# A nanobody against an RsmB/NOP-type methyltransferase domain

The starting design is a 117-residue nanobody that lies across a largely hydrophobic patch of strands and loops on its target, a SAM-dependent methyltransferase RsmB/NOP-type domain-containing protein from a marine sediment metagenome.

Target sequence: MLKSGLLSLKSGGKLLYCTCSIAPEENELVVNEILKKMENYSIIEIFKDFGVPGLNNVFGIDLIEDLKLSQRLYPHIHDTIGFYFCLIKKLN

Starting nanobody: QVQLQESGGGLVQPGGSLRLSCAASGSDIKDHEMGWYRQAPGKQREPVAISPSEGRLFYAEPVKGRFTISRDNAQNKVYLQMNSLKPEDTAVYYCWLFDIDREENSWGQGTQVTVSS

Folding the sequences together gives this model.
Amino acid sequence: MLKSGLLSLKSGGKLLYCTCSIAPEENELVVNEILKKMENYSIIEIFKDFGVPGLNNVFGIDLIEDLKLSQRLYPHIHDTIGFYFCLIKKLN
Amino acid sequence: QVQLQESGGGLVQPGGSLRLSCAASGSDIKDHEMGWYRQAPGKQREPVAISPSEGRLFYAEPVKGRFTISRDNAQNKVYLQMNSLKPEDTAVYYCWLFDIDREENSWGQGTQVTVSS
């Protein structure tokens, strides 16, 4: 589970949250619910030259701003298949 | 500067196997996110397998059960064992490293894998 994985990280530790889903309910919304209540973590952008920023507004609801540093990949012409990447670092 | 050098690509028949190797220099791989990506003609580069510095391995759905990513930290190499290859696996395969401290990506030059009878 994402929350328990984040809590068990050492200072400076990292956790990569990946899915093969385009659904925000499996992606940004999961990360948002956890990180909106926690201040000791940051999201690190992985891809510099490709990828699409993660959503920070879903269903008319504003999410934490850092979610735009998470990234989506759409390697197919039709957007029914995609990937979500969110690299989270524990600060201290 | 981290440099990555892939090897092991080639032509193989459907159902065959290949093992890709990526040698890293300039930094220890144990501290970095590592992975394999691929790019078929006319398509965007997509993730295939990712080995985080810590935590669970990630595999793209089309390759689960067929591909295995692994590391040799002592030799500073990462591998991709590809079994049960299919024509749709044809692509240039790239080794990837993300340096979390510098927030920088490093890519190899790519190695061609062609699955064809």
């Amino acid at each position: 589970m994402l929350k328990s994985g984040l809590l068990s990280l050492k200072s400076g530790g990292k956790l990569l949250y990946c899915t093969c889903s385009i659904a925000p309910e499996e992606n940004e919304l999961v990360v948002n619910e956890i990180l909106k209540k926690m201040e000791n973590y940051s999201i690190i952008e992985i891809f510099k030259d490709f990828g699409v920023p993660g959503l920070n507004n879903v269903f008319g609801i504003d999410l934490i701003e850092d979610l735009k540093l998470s990234q989506r990949l759409y390697p197919h012409i039709h957007d029914t298949i995609g990937f979500y990447f969110c690299l989270i670092k524990k600060l201290n | 500067q981290v440099q990555l050098q892939e090897s092991g690509g080639g032509l193989v028949q459907p159902g065959g196997s290949l093992r890709l190797s990526c040698a890293a220099s300039g930094s220890d791989i144990k501290d970095h996110e590592m992975g394999w990506y691929r790019q078929a003609p006319g398509k965007q580069r997509e993730p295939v397998a990712i080995s985080p510095s810590e935590g669970r391995l990630f595999y793209a759905e089309p390759v689960k059960g067929r591909f295995t990513i692994s590391r040799d930290n002592a030799q500073n190499k990462v591998y991709l064992q590809m079994n049960s290859l299919k024509p749709e696996d044809t692509a240039v395969y790239y080794c990837w490293l993300f340096d979390i401290d510098r927030e920088e990506n490093s890519w190899g030059q790519g190695t061609q894998v062609t699955v064809s009878s």

Numbering runs sequentially along each chain and follows no antibody scheme. Every structure and outcome here is a computational prediction about the interface, not a measurement.

The binder's CDR1 reaches target Lys14 and Leu87, while CDR2 covers Leu16, Cys18, Cys20 and Phe85. CDR3 runs along target Lys14, Ile44, Ile46 and Leu87. The framework also takes part, with binder Pro47 against target Leu73, Phe83 and Phe85. Each candidate makes one edit to the running best, initially this design.

## CDR1 and CDR2 on the target's strands

Relative to the running best, p.Glu33Pro probably binds worse. In CDR1, Glu33 rests against target Leu87. Proline removes its charge and constrains the backbone, and the model can no longer place the binder reliably.

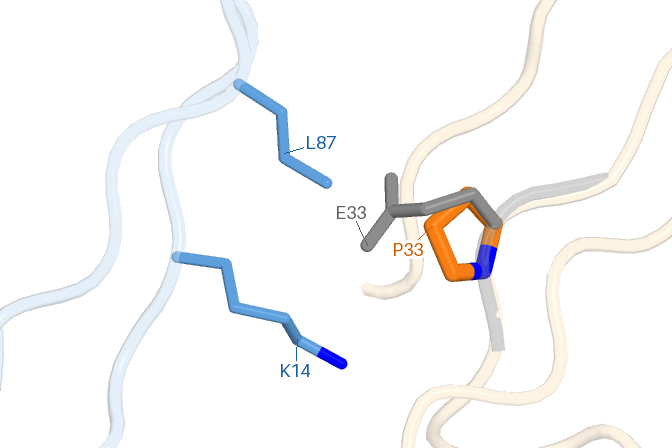
The p.Glu33Pro edit overlaid on the earlier pose near Lys14 and Leu87, with the old side chain gray, the new one orange and target residues blue. Here and below, any dashes link polar atoms that lie close in one sampled model; some don't hold up in repeat predictions, and the text doesn't count them.

The p.Glu33Val edit seems to hurt predicted binding. Valine might look a natural partner for target Leu87, but no dependable pose emerges. A hydrophobic neighbor does not guarantee that a hydrophobic replacement will suit.

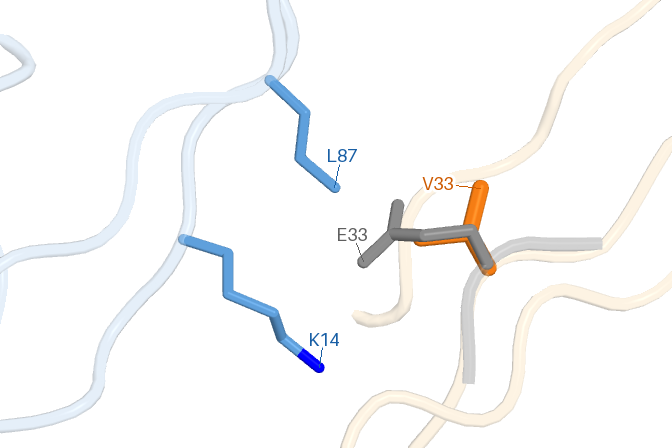
The p.Glu33Val edit overlaid on the earlier pose, with target Lys14 and Leu87.

With p.Phe58Thr, predicted association is favored over the running best. In CDR2, Phe58 touches target Cys18 and Cys20. Threonine keeps both, adds Thr19 and Phe83, and hydrogen-bonds to the Cys18 backbone. Binder Ile50 gains target Cys18 and Phe83, and Glu33 gains Leu16, although CDR3 gives up some contact with Ile44 and Ile46. The smaller side chain may let CDR2 settle closer. This candidate becomes the running best.

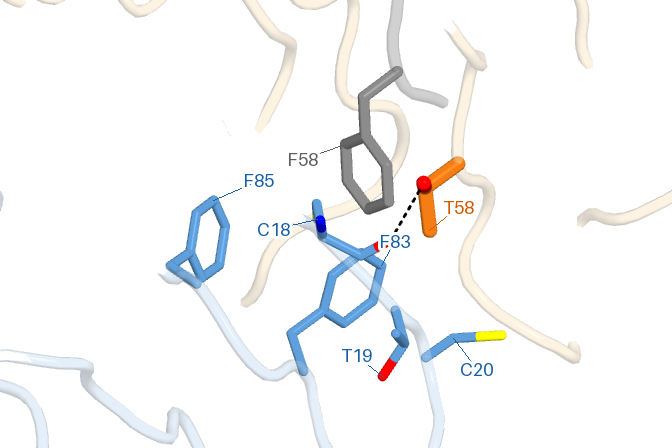
The p.Phe58Thr edit among target Cys18, Thr19, Cys20, Phe83 and Phe85.

## CDR3 and the neighboring strand surface

For p.Phe98Pro, predicted binding deteriorates sharply. The CDR3 ring of Phe98 lies against target Ile46 and Leu87. Proline has neither its reach nor its backbone freedom, and the binder's placement becomes uncertain.

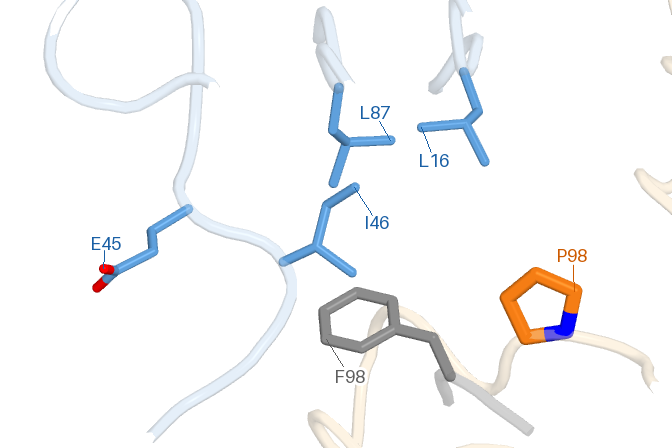
The p.Phe98Pro edit near target Leu16, Glu45, Ile46 and Leu87.

The p.Glu103Gln candidate shows about the same predicted affinity. Both side chains at this CDR3 position touch target Ile44. Elsewhere, the backbone hydrogen bond to target Lys14 passes from binder Ile100 to Asp31, while Glu33 regains Leu87 and Ile100 regains Ile44. The charge appears dispensable in this design, and the edit is not carried forward.

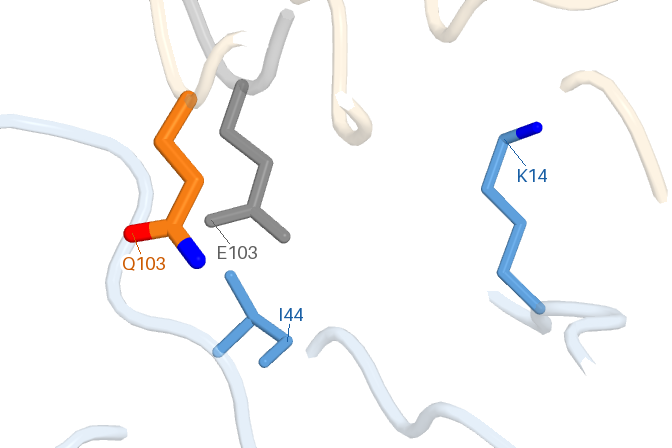
The p.Glu103Gln edit with target Lys14 and Ile44.

Compared with the running best, p.Ile50Lys probably binds far worse. Ile50 of CDR2 nestles against target Cys18, Phe83 and Phe85, and with lysine no trustworthy complex forms. Burying a charge among these nonpolar groups is likely to be costly.

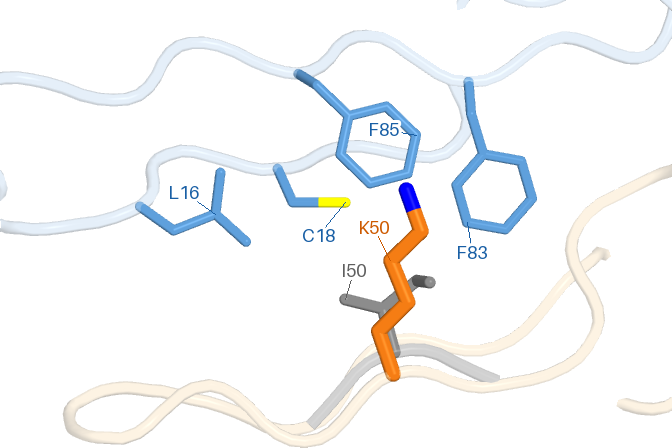
The p.Ile50Lys edit overlaid on the earlier pose, with target Leu16, Cys18, Phe83 and Phe85.

The p.Glu33Gln edit seems to hurt predicted binding greatly. Glu33 now contacts target Leu16, and glutamine, nearly identical in shape, leaves the pose unresolved. All three replacements remove the negative charge, which may therefore matter, though the contacts reveal no charged partner.

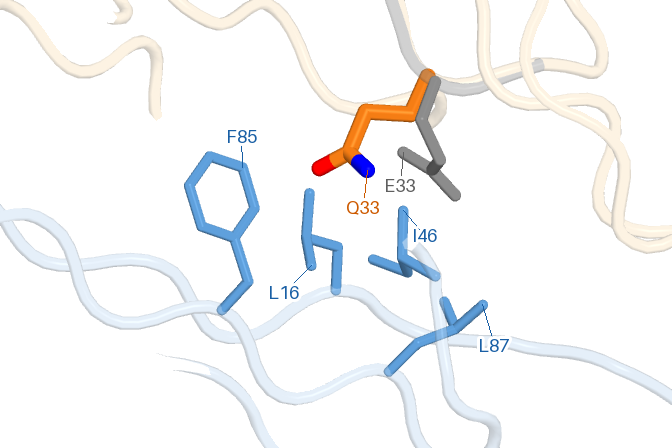
The p.Glu33Gln edit overlaid on the earlier pose, with target Leu16, Ile46, Phe85 and Leu87.

For the binder carrying p.Phe98Val, predicted association is strongly disfavored, and its position on the target is unclear. Valine is hydrophobic but may be too short to span target Ile46 and Leu87 as phenylalanine does.

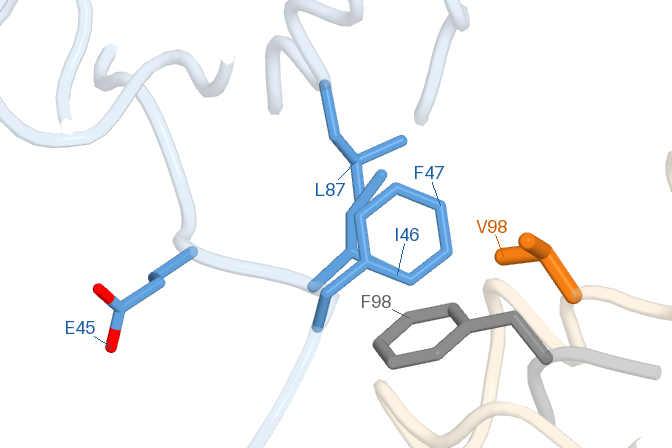
The p.Phe98Val edit near target Glu45, Ile46, Phe47 and Leu87.

With p.Phe98Trp, predicted binding deteriorates steeply, again without a reliable pose. Tryptophan is aromatic but bulkier, suggesting that the space beside target Ile46 and Leu87 has an upper size limit too.

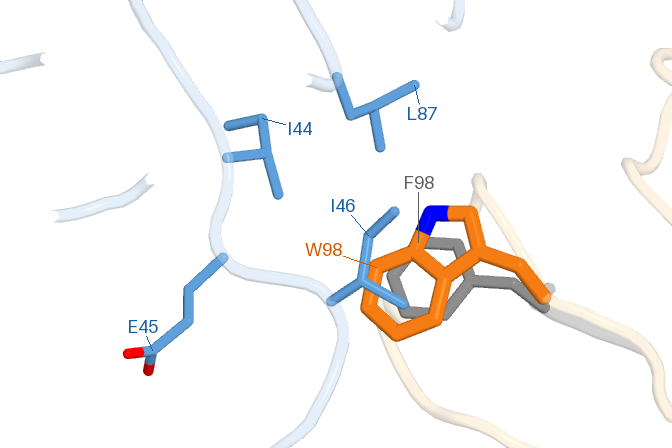
The p.Phe98Trp edit overlaid on the earlier pose, with target Ile44, Glu45, Ile46 and Leu87.

The p.Ile100Leu candidate shows a large rise in predicted affinity. At this CDR3 position, both isomers lie against target Lys14 and Leu87 and make a backbone hydrogen bond to Lys14, so the contacts do not explain the gain. Leucine branches farther from the backbone and may fit with less strain. It joins Thr58 in the running best.

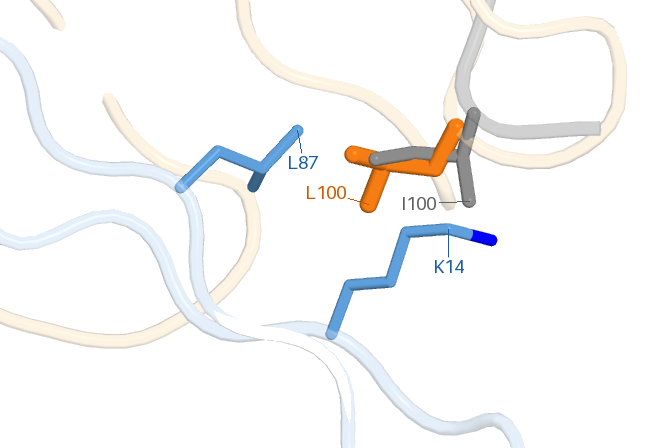
The p.Ile100Leu edit with target Lys14 and Leu87.

Against this running best, p.Phe98His probably binds much worse, and the model finds no convincing arrangement. Histidine keeps a flat ring, but a smaller, more polar one, presumably a poor match for target Ile46 and Leu87.

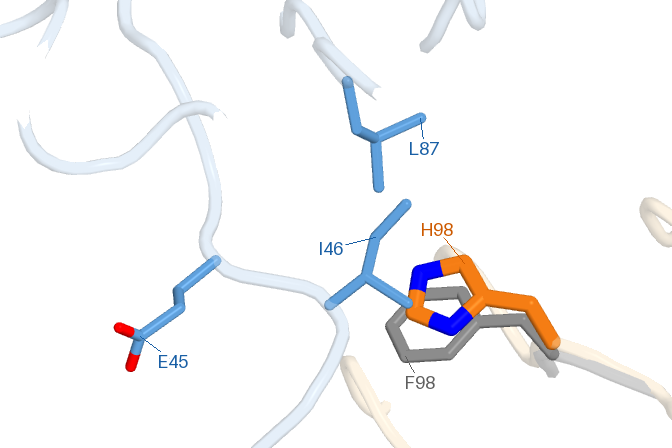
The p.Phe98His edit overlaid on the earlier pose, with target Glu45, Ile46 and Leu87.

## The cysteine patch and the surrounding contacts

The p.Thr58Phe edit seems to hurt predicted binding severely. The restored ring touches the same target residues, Cys18, Thr19, Cys20 and Phe83, but cannot make threonine's hydrogen bond. Binder Ile50 loses target Cys18 and Phe83, and Glu33 loses Leu16, the very contacts that arrived with threonine. Either bulk or the missing bond could be responsible.

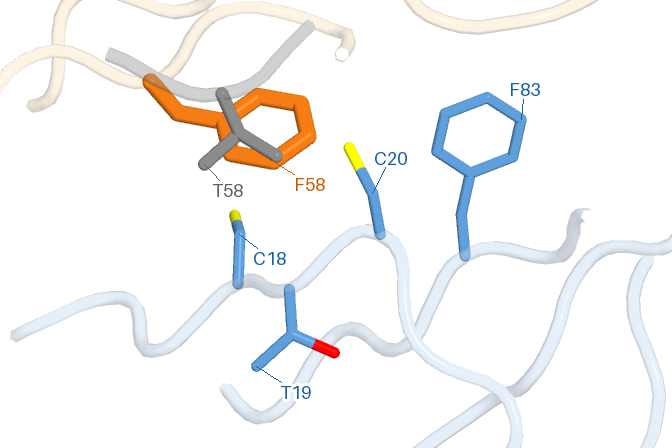
The p.Thr58Phe edit among target Cys18, Thr19, Cys20 and Phe83.

With p.Thr58Val, predicted association is favored over the running best. Valine has threonine's shape, with a methyl in place of the hydroxyl. It gives up the hydrogen bond to target Cys18 yet keeps the same packing partners. Compact shape thus seems to matter more than the bond, and Val58 is carried forward alongside Leu100.

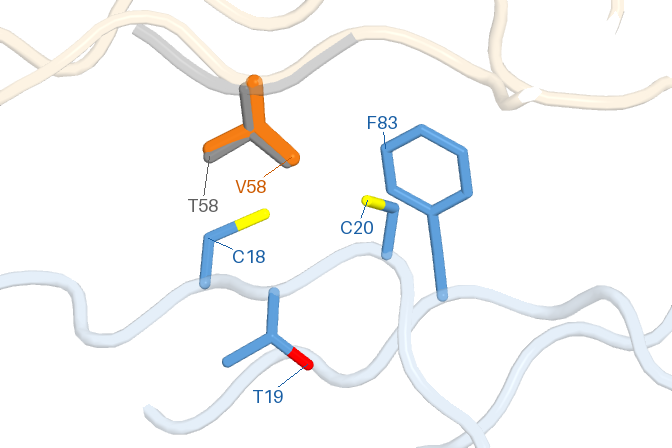
The p.Thr58Val edit among target Cys18, Thr19, Cys20 and Phe83.

For p.Asn105Leu, predicted binding deteriorates markedly. Asn105 of CDR3 hydrogen-bonds to the backbone of target Ile46, whereas leucine leans on Phe47 instead. Binder Tyr37 gains target Phe50 and Leu73, and Glu103 forms a salt bridge with Lys89, but Pro47 loses Leu73 and Phe85, and Val58 loses Thr19. The hydrogen bond probably helps hold the binder in register.

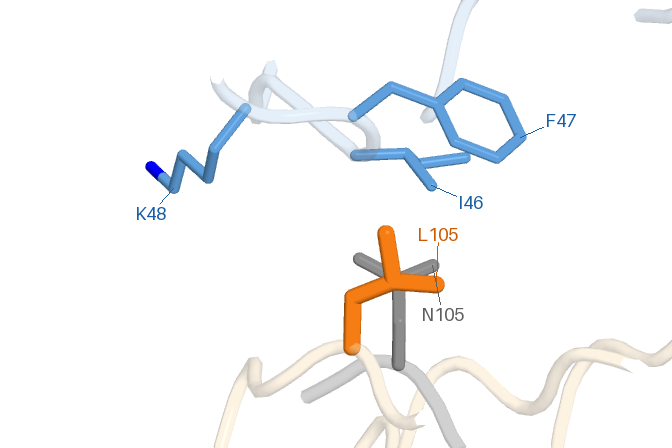
The p.Asn105Leu edit beside target Ile46, Phe47 and Lys48.

Applied to the present running best, p.Glu33Pro lowers predicted affinity. This time the pose holds, and proline touches target Leu16 as glutamate does, but binder Pro52 loses its own contact with Leu16. Filling the site evidently falls short of replacing glutamate.

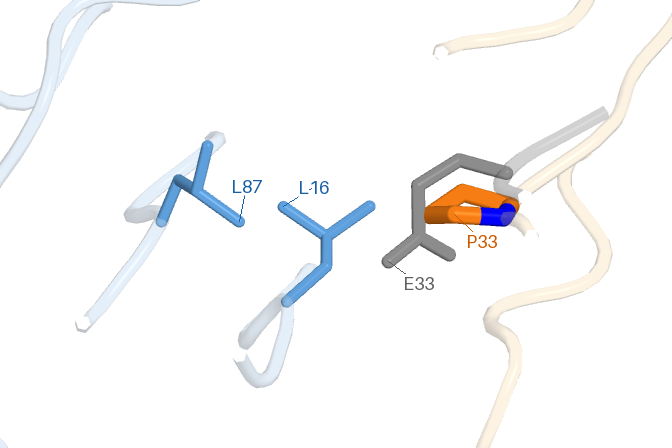
The p.Glu33Pro edit with target Leu16 and Leu87.

Relative to the running best, p.Leu100Tyr probably binds far worse. Tyrosine keeps leucine's packing and backbone hydrogen bond with target Lys14 and adds a bond to that residue's backbone, but loses Leu87. The extra polar contact apparently cannot compensate for a poorer hydrophobic fit.

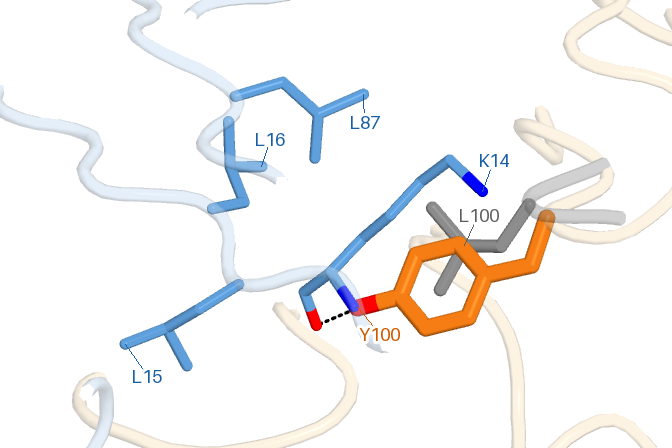
The p.Leu100Tyr edit near target Lys14, Leu15, Leu16 and Leu87.

The p.Phe98His edit, now made alongside Val58, seems to hurt predicted binding. Here histidine does settle against target Ile46 and Leu87, while binder Trp96 gains Ile46 and Pro52 loses Leu16. Since the ring keeps phenylalanine's partners, its polarity or smaller surface is a plausible cause.

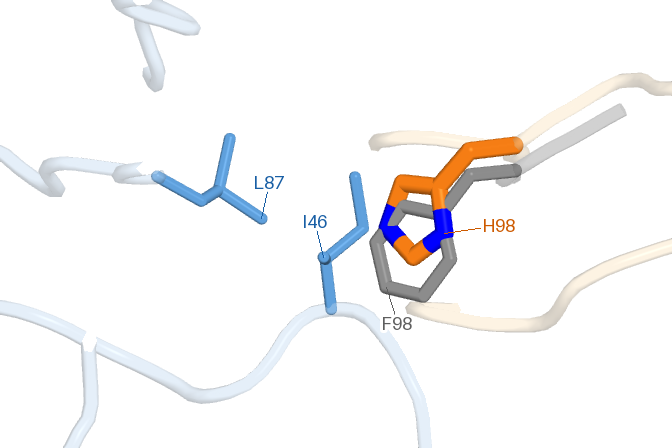
The p.Phe98His edit with target Ile46 and Leu87.

For the binder carrying p.Val58Met, predicted association is heavily disfavored. Methionine retains target Cys18, Thr19 and Cys20 but loses Phe83. Binder Glu46 gains a hydrogen bond to the backbone of target His76, yet Pro47 loses Phe85, Ile50 loses Cys18 and Pro52 loses Leu16. Like phenylalanine, the longer side chain may prop this face away from the target.

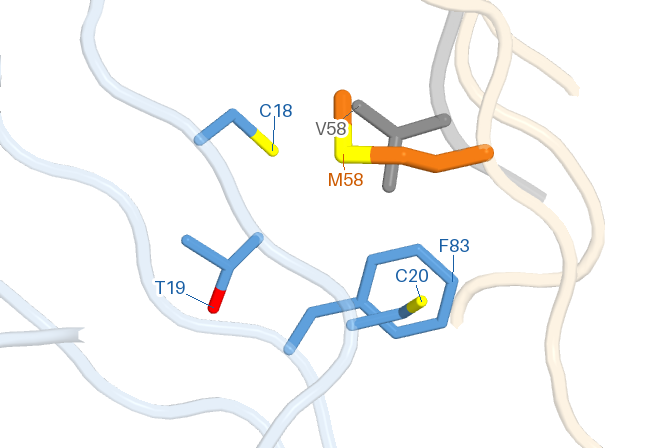
The p.Val58Met edit among target Cys18, Thr19, Cys20 and Phe83.

With p.Tyr59Phe, predicted binding remains essentially unchanged. Either ring at this CDR2 position only grazes target Cys20 and Phe83, so the hydroxyl seems to contribute little. The running best keeps tyrosine.

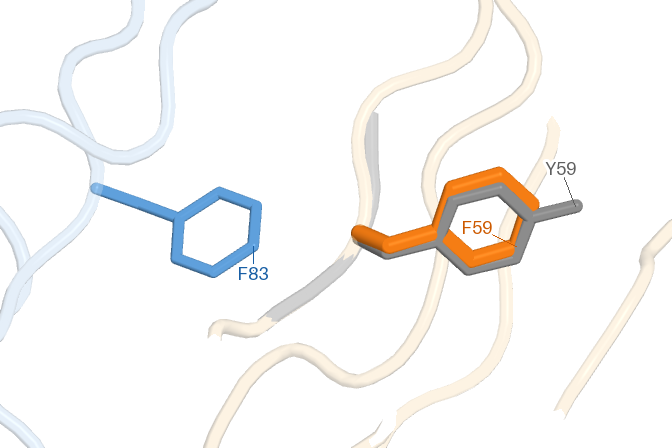
The p.Tyr59Phe edit near target Phe83.

## What the target asks of a binder

The best design overall carries p.Phe58Val and p.Ile100Leu. It is predicted to bind far better than the start, with a confidently modelled interface.

Final nanobody: QVQLQESGGGLVQPGGSLRLSCAASGSDIKDHEMGWYRQAPGKQREPVAISPSEGRLVYAEPVKGRFTISRDNAQNKVYLQMNSLKPEDTAVYYCWLFDLDREENSWGQGTQVTVSS

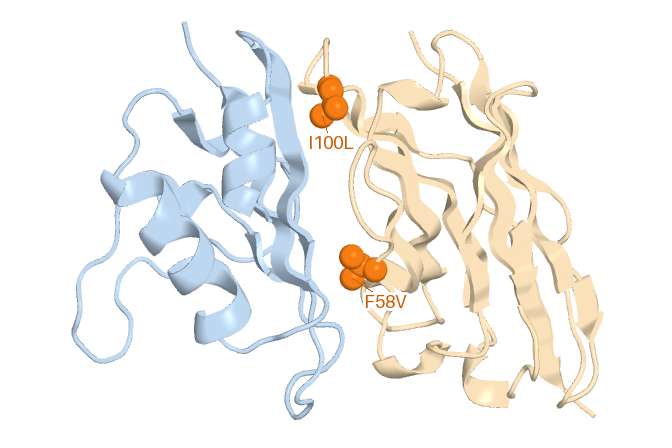
The whole final complex, with the target pale blue, the binder pale orange and the side chains that differ from the start as orange spheres.

The predictions favor closely fitted nonpolar side chains. Binder position 58 does best with a small, beta-branched residue against target Cys18, Thr19, Cys20 and Phe83, with valine ahead of threonine. Beside it, Ile50 supplies hydrophobic cover for target Cys18, Phe83 and Phe85. In CDR3, phenylalanine at 98 suits target Ile46 and Leu87 better than any replacement tried, and leucine is preferred at 100, against Lys14 and Leu87. Framework residues Tyr37, Pro47 and Trp107 complete the hydrophobic face, though they remain untested.

Among polar residues, the predictions favor keeping Glu33, for reasons the contacts leave open, and Asn105, which bonds to the backbone of target Ile46. Position 59 tolerates phenylalanine. Position 103 tolerates glutamine in an earlier design, although Glu103 forms a salt bridge with target Lys14 in the final model.

The edits to avoid, by these predictions, are bulk at 58, a positive charge at 50, tyrosine at 100, a change of size or polarity at 98, and removal of the polar groups at 33 and 105.